# Mutating a nanobody against ribosomal protein uL18

The target was large ribosomal subunit protein uL18 from Fokinia, possibly a single domain of it: MINRKRRAARTRVRMKLHNKSNRMRMTVFISNCHIYSQVIDDTSGNVLLAASTLSMKADSSSKPNYSNAACAVRLGQEIAKKCKEASIEKIIFDKGAKRYHGVVKAFAESARSSGLDF

The starting nanobody was: QVQLVESGGGLVQAGGSLRLSCAASGRTSSIFAMGWFRQAPGKEREFVAVVLWRRIFKDYAHSVKGRFTISRDNAKNTVYLQMNSLKPEDTAVYYCAVRSADGSRGGFDYWGQGTQVTVSS

Co-folded model of the target and the binder:
Amino acid sequence: MINRKRRAARTRVRMKLHNKSNRMRMTVFISNCHIYSQVIDDTSGNVLLAASTLSMKADSSSKPNYSNAACAVRLGQEIAKKCKEASIEKIIFDKGAKRYHGVVKAFAESARSSGLDF
Amino acid sequence: QVQLVESGGGLVQAGGSLRLSCAASGRTSSIFAMGWFRQAPGKEREFVAVVLWRRIFKDYAHSVKGRFTISRDNAKNTVYLQMNSLKPEDTAVYYCAVRSADGSRGGFDYWGQGTQVTVSS
Repeated sequence: MINRKRRAARTRVRMKLHNKSNRMRMTVFISNCHIYSQVIDDTSGNVLLAASTLSMKADSSSKPNYSNAACAVRLGQEIAKKCKEASIEKIIFDKGAKRYHGVVKAFAESARSSGLDF
Repeated sequence: QVQLVESGGGLVQAGGSLRLSCAASGRTSSIFAMGWFRQAPGKEREFVAVVLWRRIFKDYAHSVKGRFTISRDNAKNTVYLQMNSLKPEDTAVYYCAVRSADGSRGGFDYWGQGTQVTVSS
């Protein structure tokens, strides 16, 4: 927990130092069963958009787990759609301390394929 | 072992406002998220809004974004739904729901009995 928080904080500092275009920041957070994303305007501190797998309908499974690649793809499509509706095309992807693979990669690639520039 | 009691529903004119409350009791230390769902007659229950209990995160259904605001009071174990600019299509039974931190399920573990919201034209 503490080491993860320190890595995430260092990543955000680097993003601020390099964000010369004032792009919105798209975050991802993964729990045991769910994926969450926000799009944040760091100049105002406002969260402009959010999406999560908490709103997804369960299939026929009695114990669904939504923190998987298929759900990550769907969430990437959803956050990209919300961004497009708000006229947001260019973002900085903030994965925090997570590695770029698995669920995180599936989410990001889906969002990119759905029209977000990062 | 989480009990949920909704309040604040009622009849309101289109364009009006209501504030729903949902108080949680029992094993409240395990709350990970609280949210609101709604179900109109003959329709499936649909997601309205959610807030995480220990992180800054809120999410809304597209149909209510900009009109509804979810908020929480952790000291009272209570979640609120401020509903503004109400439309007749917001008419439904509104349910409060809790997702536990230790749940093995991907959905919400506990549900209230619901509170009726009726928006007249």

The target site spanned strands bearing Phe29, His34, Tyr36, Gln38 and Ala50 to Ser52, neighboring loops, and the helical residues Leu54 and Ser55. Each design mutated the running best, initially the starting nanobody, and was compared with it. Numbering is sequential along each chain, without an antibody scheme. All structures and binding outcomes here were computed, and none was measured experimentally.

## Phenylalanine 32 to methionine, leucine 52 to methionine, glycine 106 to tyrosine

Predicted binding was far weaker. Phe32 in CDR1 and Leu52 in CDR2 had rested against the target's Tyr36, while the backbone of Gly106 in CDR3 hydrogen-bonded to target His34 and Pro64. The mutant could not be placed reliably, and no single mutation could be blamed.

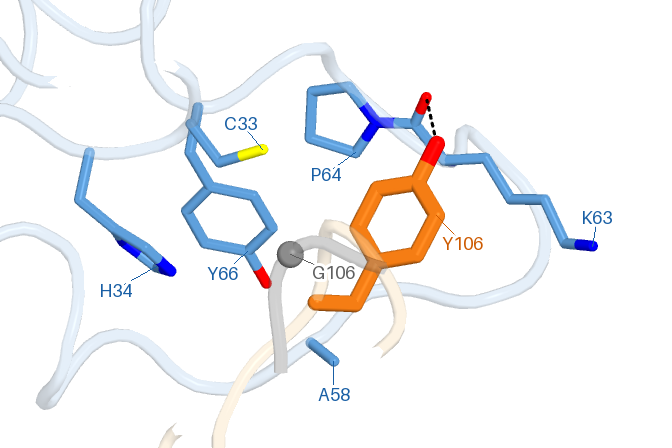
Glycine 106 to tyrosine near target His34 and Pro64, with the old side chain gray, the new orange and target residues blue. Here and below, any dashes link polar atoms that lie close in one sampled model; the discussion ignores those that don't recur across predictions.

## Valine 50 to asparagine

This CDR2 mutation sharply weakened predicted binding. Val50 had packed against the target's Leu54, and the mutant had no dependable pose. A polar amide probably made a poor partner for leucine.

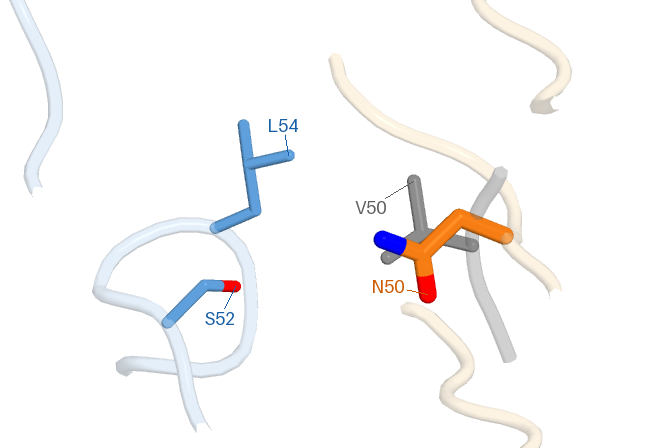
Valine 50 to asparagine near target Ser52 and Leu54.

## Arginine 55 to proline

Predicted binding fell steeply, leaving the pose uncertain. Arg55 in CDR2 had lain against the target's Phe29. Proline lacks that reach and restricts the backbone, and either could have mattered.

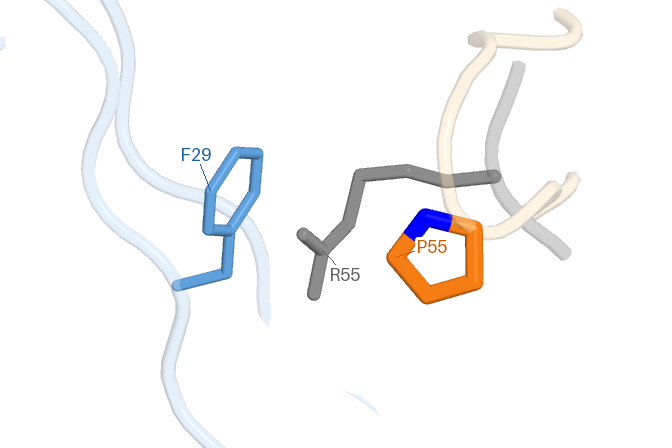
Arginine 55 to proline, overlaid on the earlier pose beside target Phe29.

## Phenylalanine 108 to glycine

The design was predicted to bind more weakly. Phe108 in CDR3 had covered the target's Leu54, and removing its ring presumably sacrificed hydrophobic packing, though no trustworthy pose emerged.

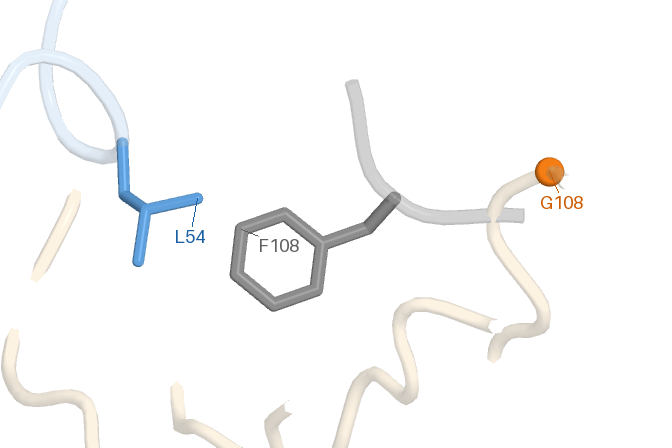
Phenylalanine 108 to glycine, overlaid on the earlier pose beside target Leu54.

## Phenylalanine 57 to glycine, serine 104 to aspartate, glycine 106 to isoleucine

Together these made predicted binding much weaker. Phe57 in CDR2 had spanned target Tyr36, Gln38 and Ala50 to Ser52, whereas Ser104 in CDR3 only grazed target Cys33. With Gly106 also replaced and the pose unresolved, their effects were inseparable.

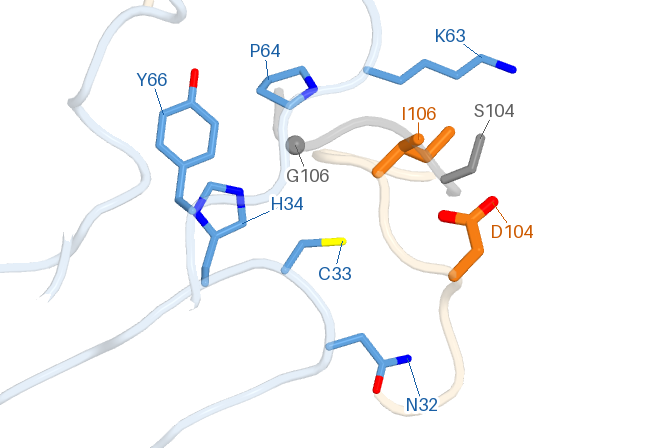
Glycine 106 to isoleucine and serine 104 to aspartate near target Cys33, His34 and Pro64.

## Arginine 105 to glutamate

Predicted binding became stronger. Arg105 in CDR3 had only brushed target Cys33, Lys63 and Pro64, but glutamate settled against Lys63. A negative charge plausibly suited that lysine better than a positive one. This design became the running best.

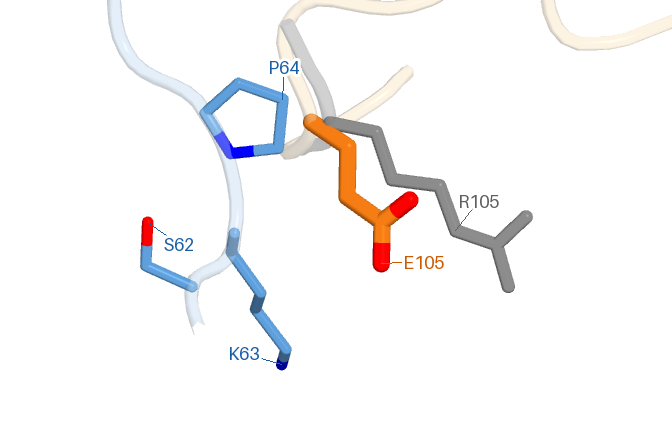
Arginine 105 to glutamate near target Lys63 and Pro64.

## Aspartate 59 to tryptophan

A large drop in predicted binding followed. Asp59 in CDR2 had touched target Ala51, hydrogen-bonded to the backbone of target Ser52 and formed a salt bridge with target Lys82. Tryptophan, which cannot mimic a carboxylate, yielded no reliable pose.

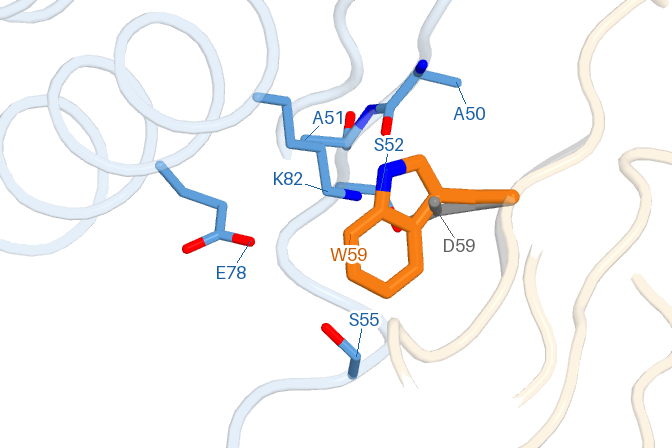
Aspartate 59 to tryptophan, overlaid on the earlier pose near target Ser52 and Lys82.

## Glycine 106 to isoleucine

On its own, this mutation left predicted binding far weaker and the pose undetermined. Gly106 had brought its backbone close enough to bond with target His34 and Pro64, an approach that may have left little room for a side chain.

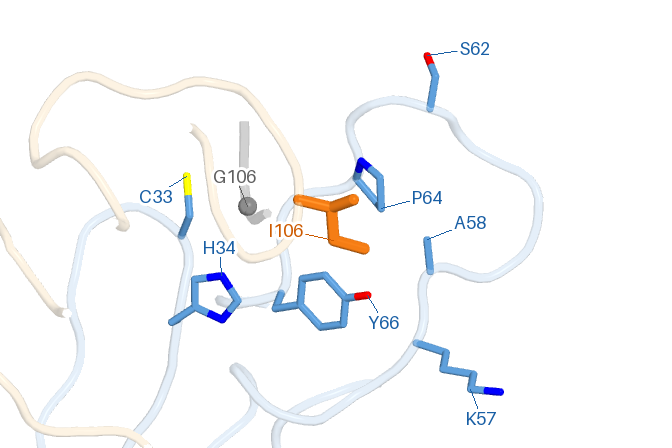
Glycine 106 to isoleucine near target His34 and Pro64.

## Phenylalanine 32 to tyrosine, leucine 52 to valine, arginine 99 to histidine

Predicted binding was about unchanged, so the running best stayed. Tyr32 lost steady contact with the target, while Val52 still met target Tyr36. In CDR3, His99 kept arginine's contact with target His34 and added Leu54. The binder's Asp59 came near the like-charged target Glu78. Gains and losses may have cancelled.

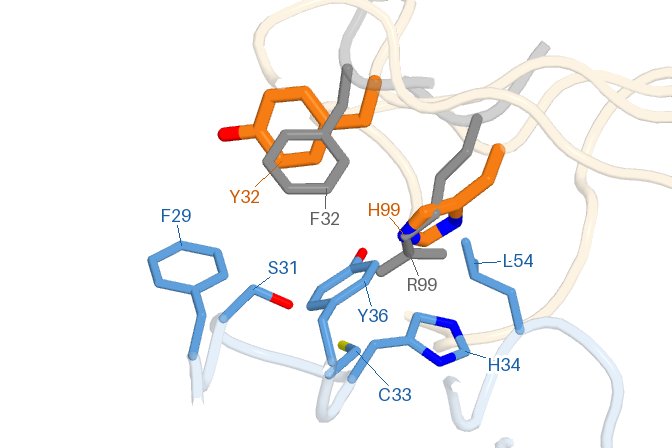
Arginine 99 to histidine and phenylalanine 32 to tyrosine near target His34, Tyr36 and Leu54.

## Leucine 52 to phenylalanine, arginine 99 to lysine, glycine 106 to serine

This combination was predicted to bind far more weakly. It altered residues facing target Tyr36, His34 and Pro64, and gave no credible pose. Crowding at position 106 would fit the isoleucine result, but serine was not tested alone.

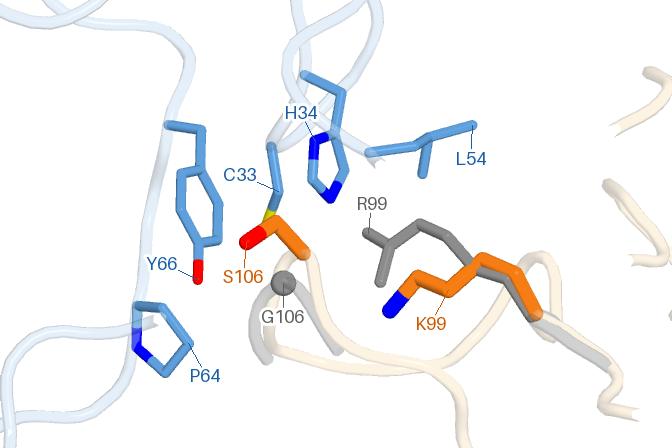
Glycine 106 to serine and arginine 99 to lysine, overlaid on the earlier pose near target His34 and Pro64.

## Phenylalanine 57 to threonine

Predicted binding weakened greatly, and the nanobody's placement became uncertain. Phe57 had bridged target Tyr36, Gln38, Ala50 and Ser52, a surface probably too broad for a short, polar side chain.

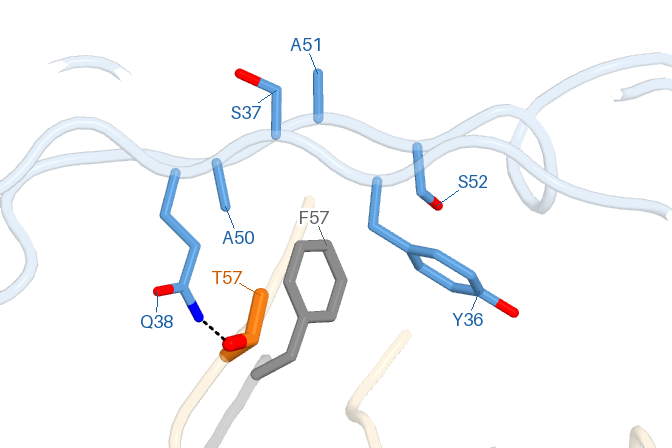
Phenylalanine 57 to threonine near target Tyr36, Gln38 and Ala50.

## Arginine 99 to glutamate

Predicted binding was far stronger. Where arginine had leaned on target His34, glutamate hydrogen-bonded to target Ser31 and Tyr36, whose hydroxyls suit a carboxylate. The pose shifted, bringing the binder's framework Phe47 onto target Leu54, Val50 onto target Tyr36 and Phe57 onto target Phe29.

Three contacts disappeared: Phe57 with target Ser52, Asp59 with target Lys82, and Gly106 with target His34. The new bonds and packing apparently outweighed them, and this design became the running best.

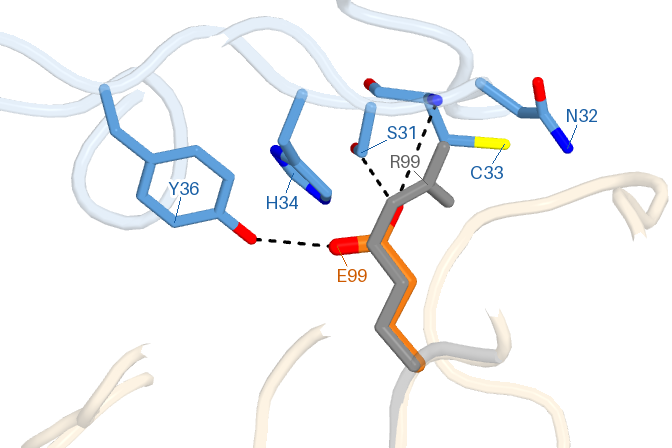
Arginine 99 to glutamate near target Ser31 and Tyr36, with the old binder overlaid on the new pose.

## Leucine 52 to isoleucine, alanine 101 to valine, serine 104 to aspartate

These mutations weakened predicted binding. Ile52 retained leucine's contacts with target Phe29 and Tyr36. In CDR3, Val101 turned a glancing contact with target Asn32 into a backbone hydrogen bond, while Asp104 lost serine's faint touch there. The contacts did not explain the decline.

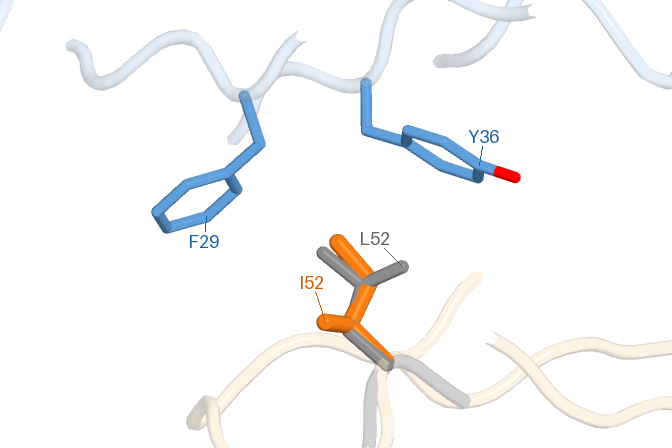
Leucine 52 to isoleucine near target Phe29 and Tyr36.

## Aspartate 59 to tryptophan in the shifted pose

Predicted binding was again much weaker. Tryptophan packed against target Ala50 to Ser52 but lacked aspartate's hydrogen bonds to Ser52. The binder's Phe47 also left target Ser55, and Val50 left target Tyr36. Since the Lys82 salt bridge was already gone, lost hydrogen bonds and added bulk were the likelier causes.

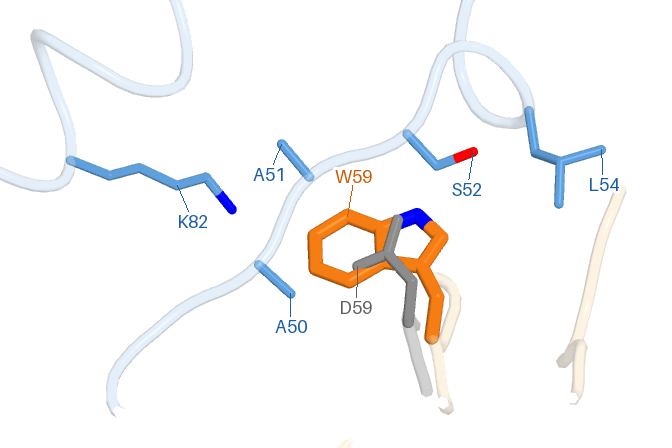
Aspartate 59 to tryptophan near target Ala50, Ala51 and Ser52.

## Glycine 107 to tyrosine

Weaker binding was predicted for this CDR3 mutation. Tyrosine packed against target Cys33, which glycine had scarcely reached. More contact did not help, perhaps because the loop needed glycine's flexibility.

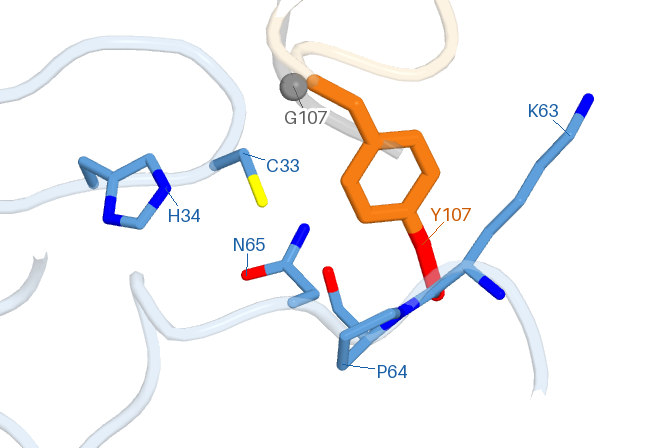
Glycine 107 to tyrosine near target Cys33 and His34.

## Phenylalanine 57 to alanine

Predicted binding declined. Alanine kept target Phe29 and Gln38 and gained a backbone hydrogen bond to the latter, but lost Tyr36, Ser37 and Ala50. Although the binder's Asp59 added packing on target Ser52, a methyl group seemed too small to replace the ring.

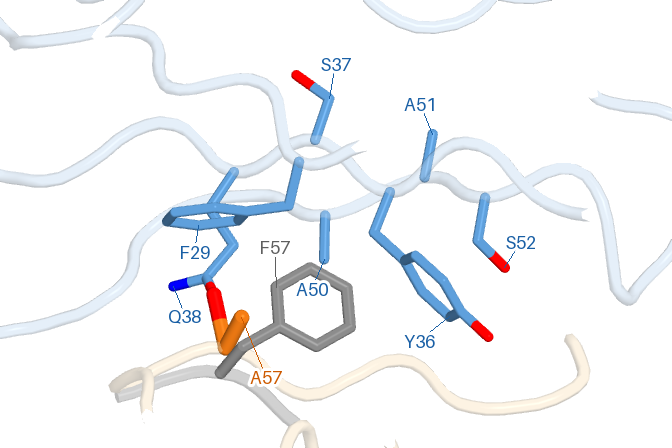
Phenylalanine 57 to alanine near target Phe29, Tyr36 and Gln38.

## Phenylalanine 108 to methionine

This design also had weaker predicted binding. Phenylalanine had packed against target His34 and Leu54, whereas methionine just skimmed Leu54. Together with the glycine result, this suggested that the ring's broad face mattered.

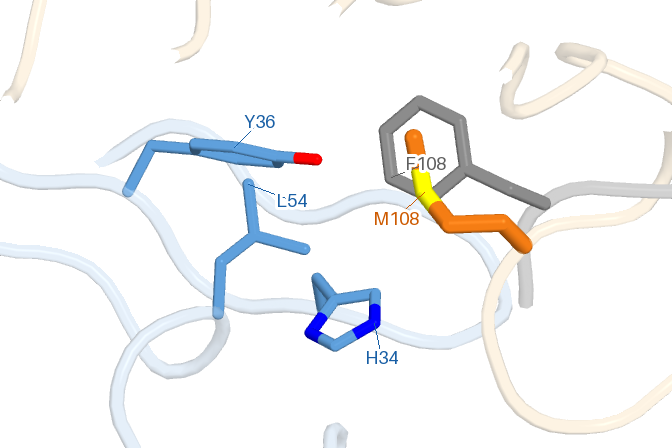
Phenylalanine 108 to methionine near target His34 and Leu54.

## Glycine 103 to threonine

Predicted binding hardly moved, and the mutation was not kept. In CDR3, Thr103 made a backbone hydrogen bond to target Asn32, which glycine had only grazed. The binder's Phe47 lost target Ser55, possibly offsetting that gain.

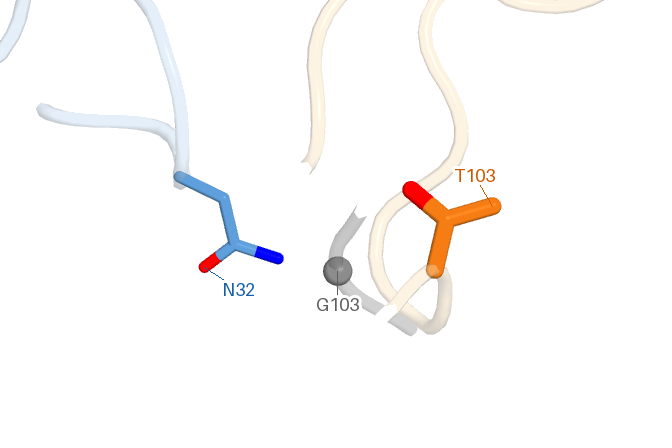
Glycine 103 to threonine near target Asn32.

## Phenylalanine 32 to tyrosine, phenylalanine 57 to methionine, serine 100 to asparagine

The three mutations strengthened predicted binding, giving a new running best. Tyr32 preserved packing on target Ser31 and Tyr36. Met57 kept target Phe29, Tyr36, Ser37 and Gln38 but released Ala50, apparently supplying reach that shorter residues lacked. Asn100 in CDR3 lost serine's slight contact with target Asn32, and the binder's Asp59 gained packing on target Ser52. These small changes did not reveal which mutation helped.

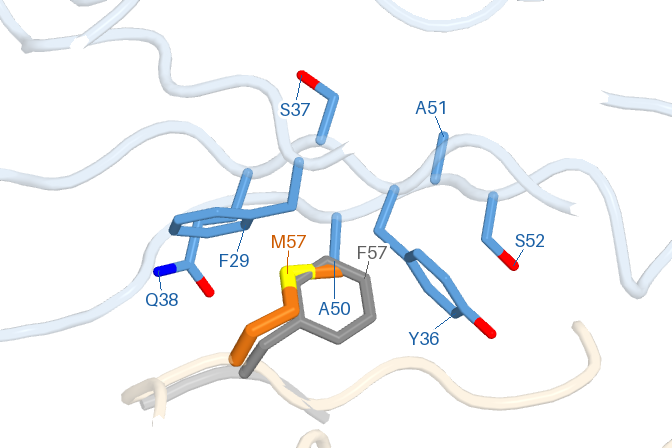
Phenylalanine 57 to methionine near target Phe29, Tyr36 and Gln38.

## The resulting nanobody

The best design overall carried Tyr32, Met57, Glu99, Asn100 and Glu105: QVQLVESGGGLVQAGGSLRLSCAASGRTSSIYAMGWFRQAPGKEREFVAVVLWRRIMKDYAHSVKGRFTISRDNAKNTVYLQMNSLKPEDTAVYYCAVENADGSEGGFDYWGQGTQVTVSS

Its predicted binding was far stronger than the starting nanobody's, with a confidently modelled interface.

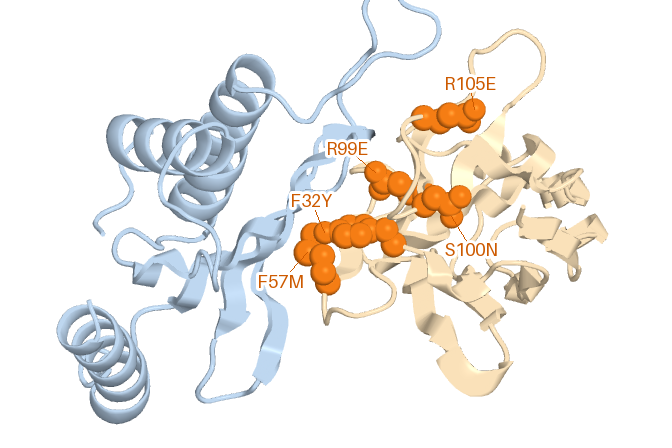
The final complex, with the target pale blue, the binder pale orange and side chains differing from the start as orange spheres.

## What this target wants from a binder

The predictions favored three well-placed carboxylates on the binder: Glu99 hydrogen-bonding to target Ser31 and Tyr36, Asp59 hydrogen-bonding to target Ser52, and Glu105, which ended in a salt bridge with target Lys63.

They also favored covering two hydrophobic patches. Target Phe29 and Tyr36 took a large nonpolar side chain at binder position 57, either phenylalanine or methionine, supported by Leu52, Arg55 and an aromatic at 32. Target Leu54 took the binder's Phe47, Val50 and Phe108.

The predictions argued against short side chains at 57, tryptophan at 59, asparagine at 50, proline at 55 and losing the ring at 108. Glycine remained the safer choice at 106 and 107, although 106 was varied only before the pose shifted. An extra contact alone did not guarantee stronger predicted binding.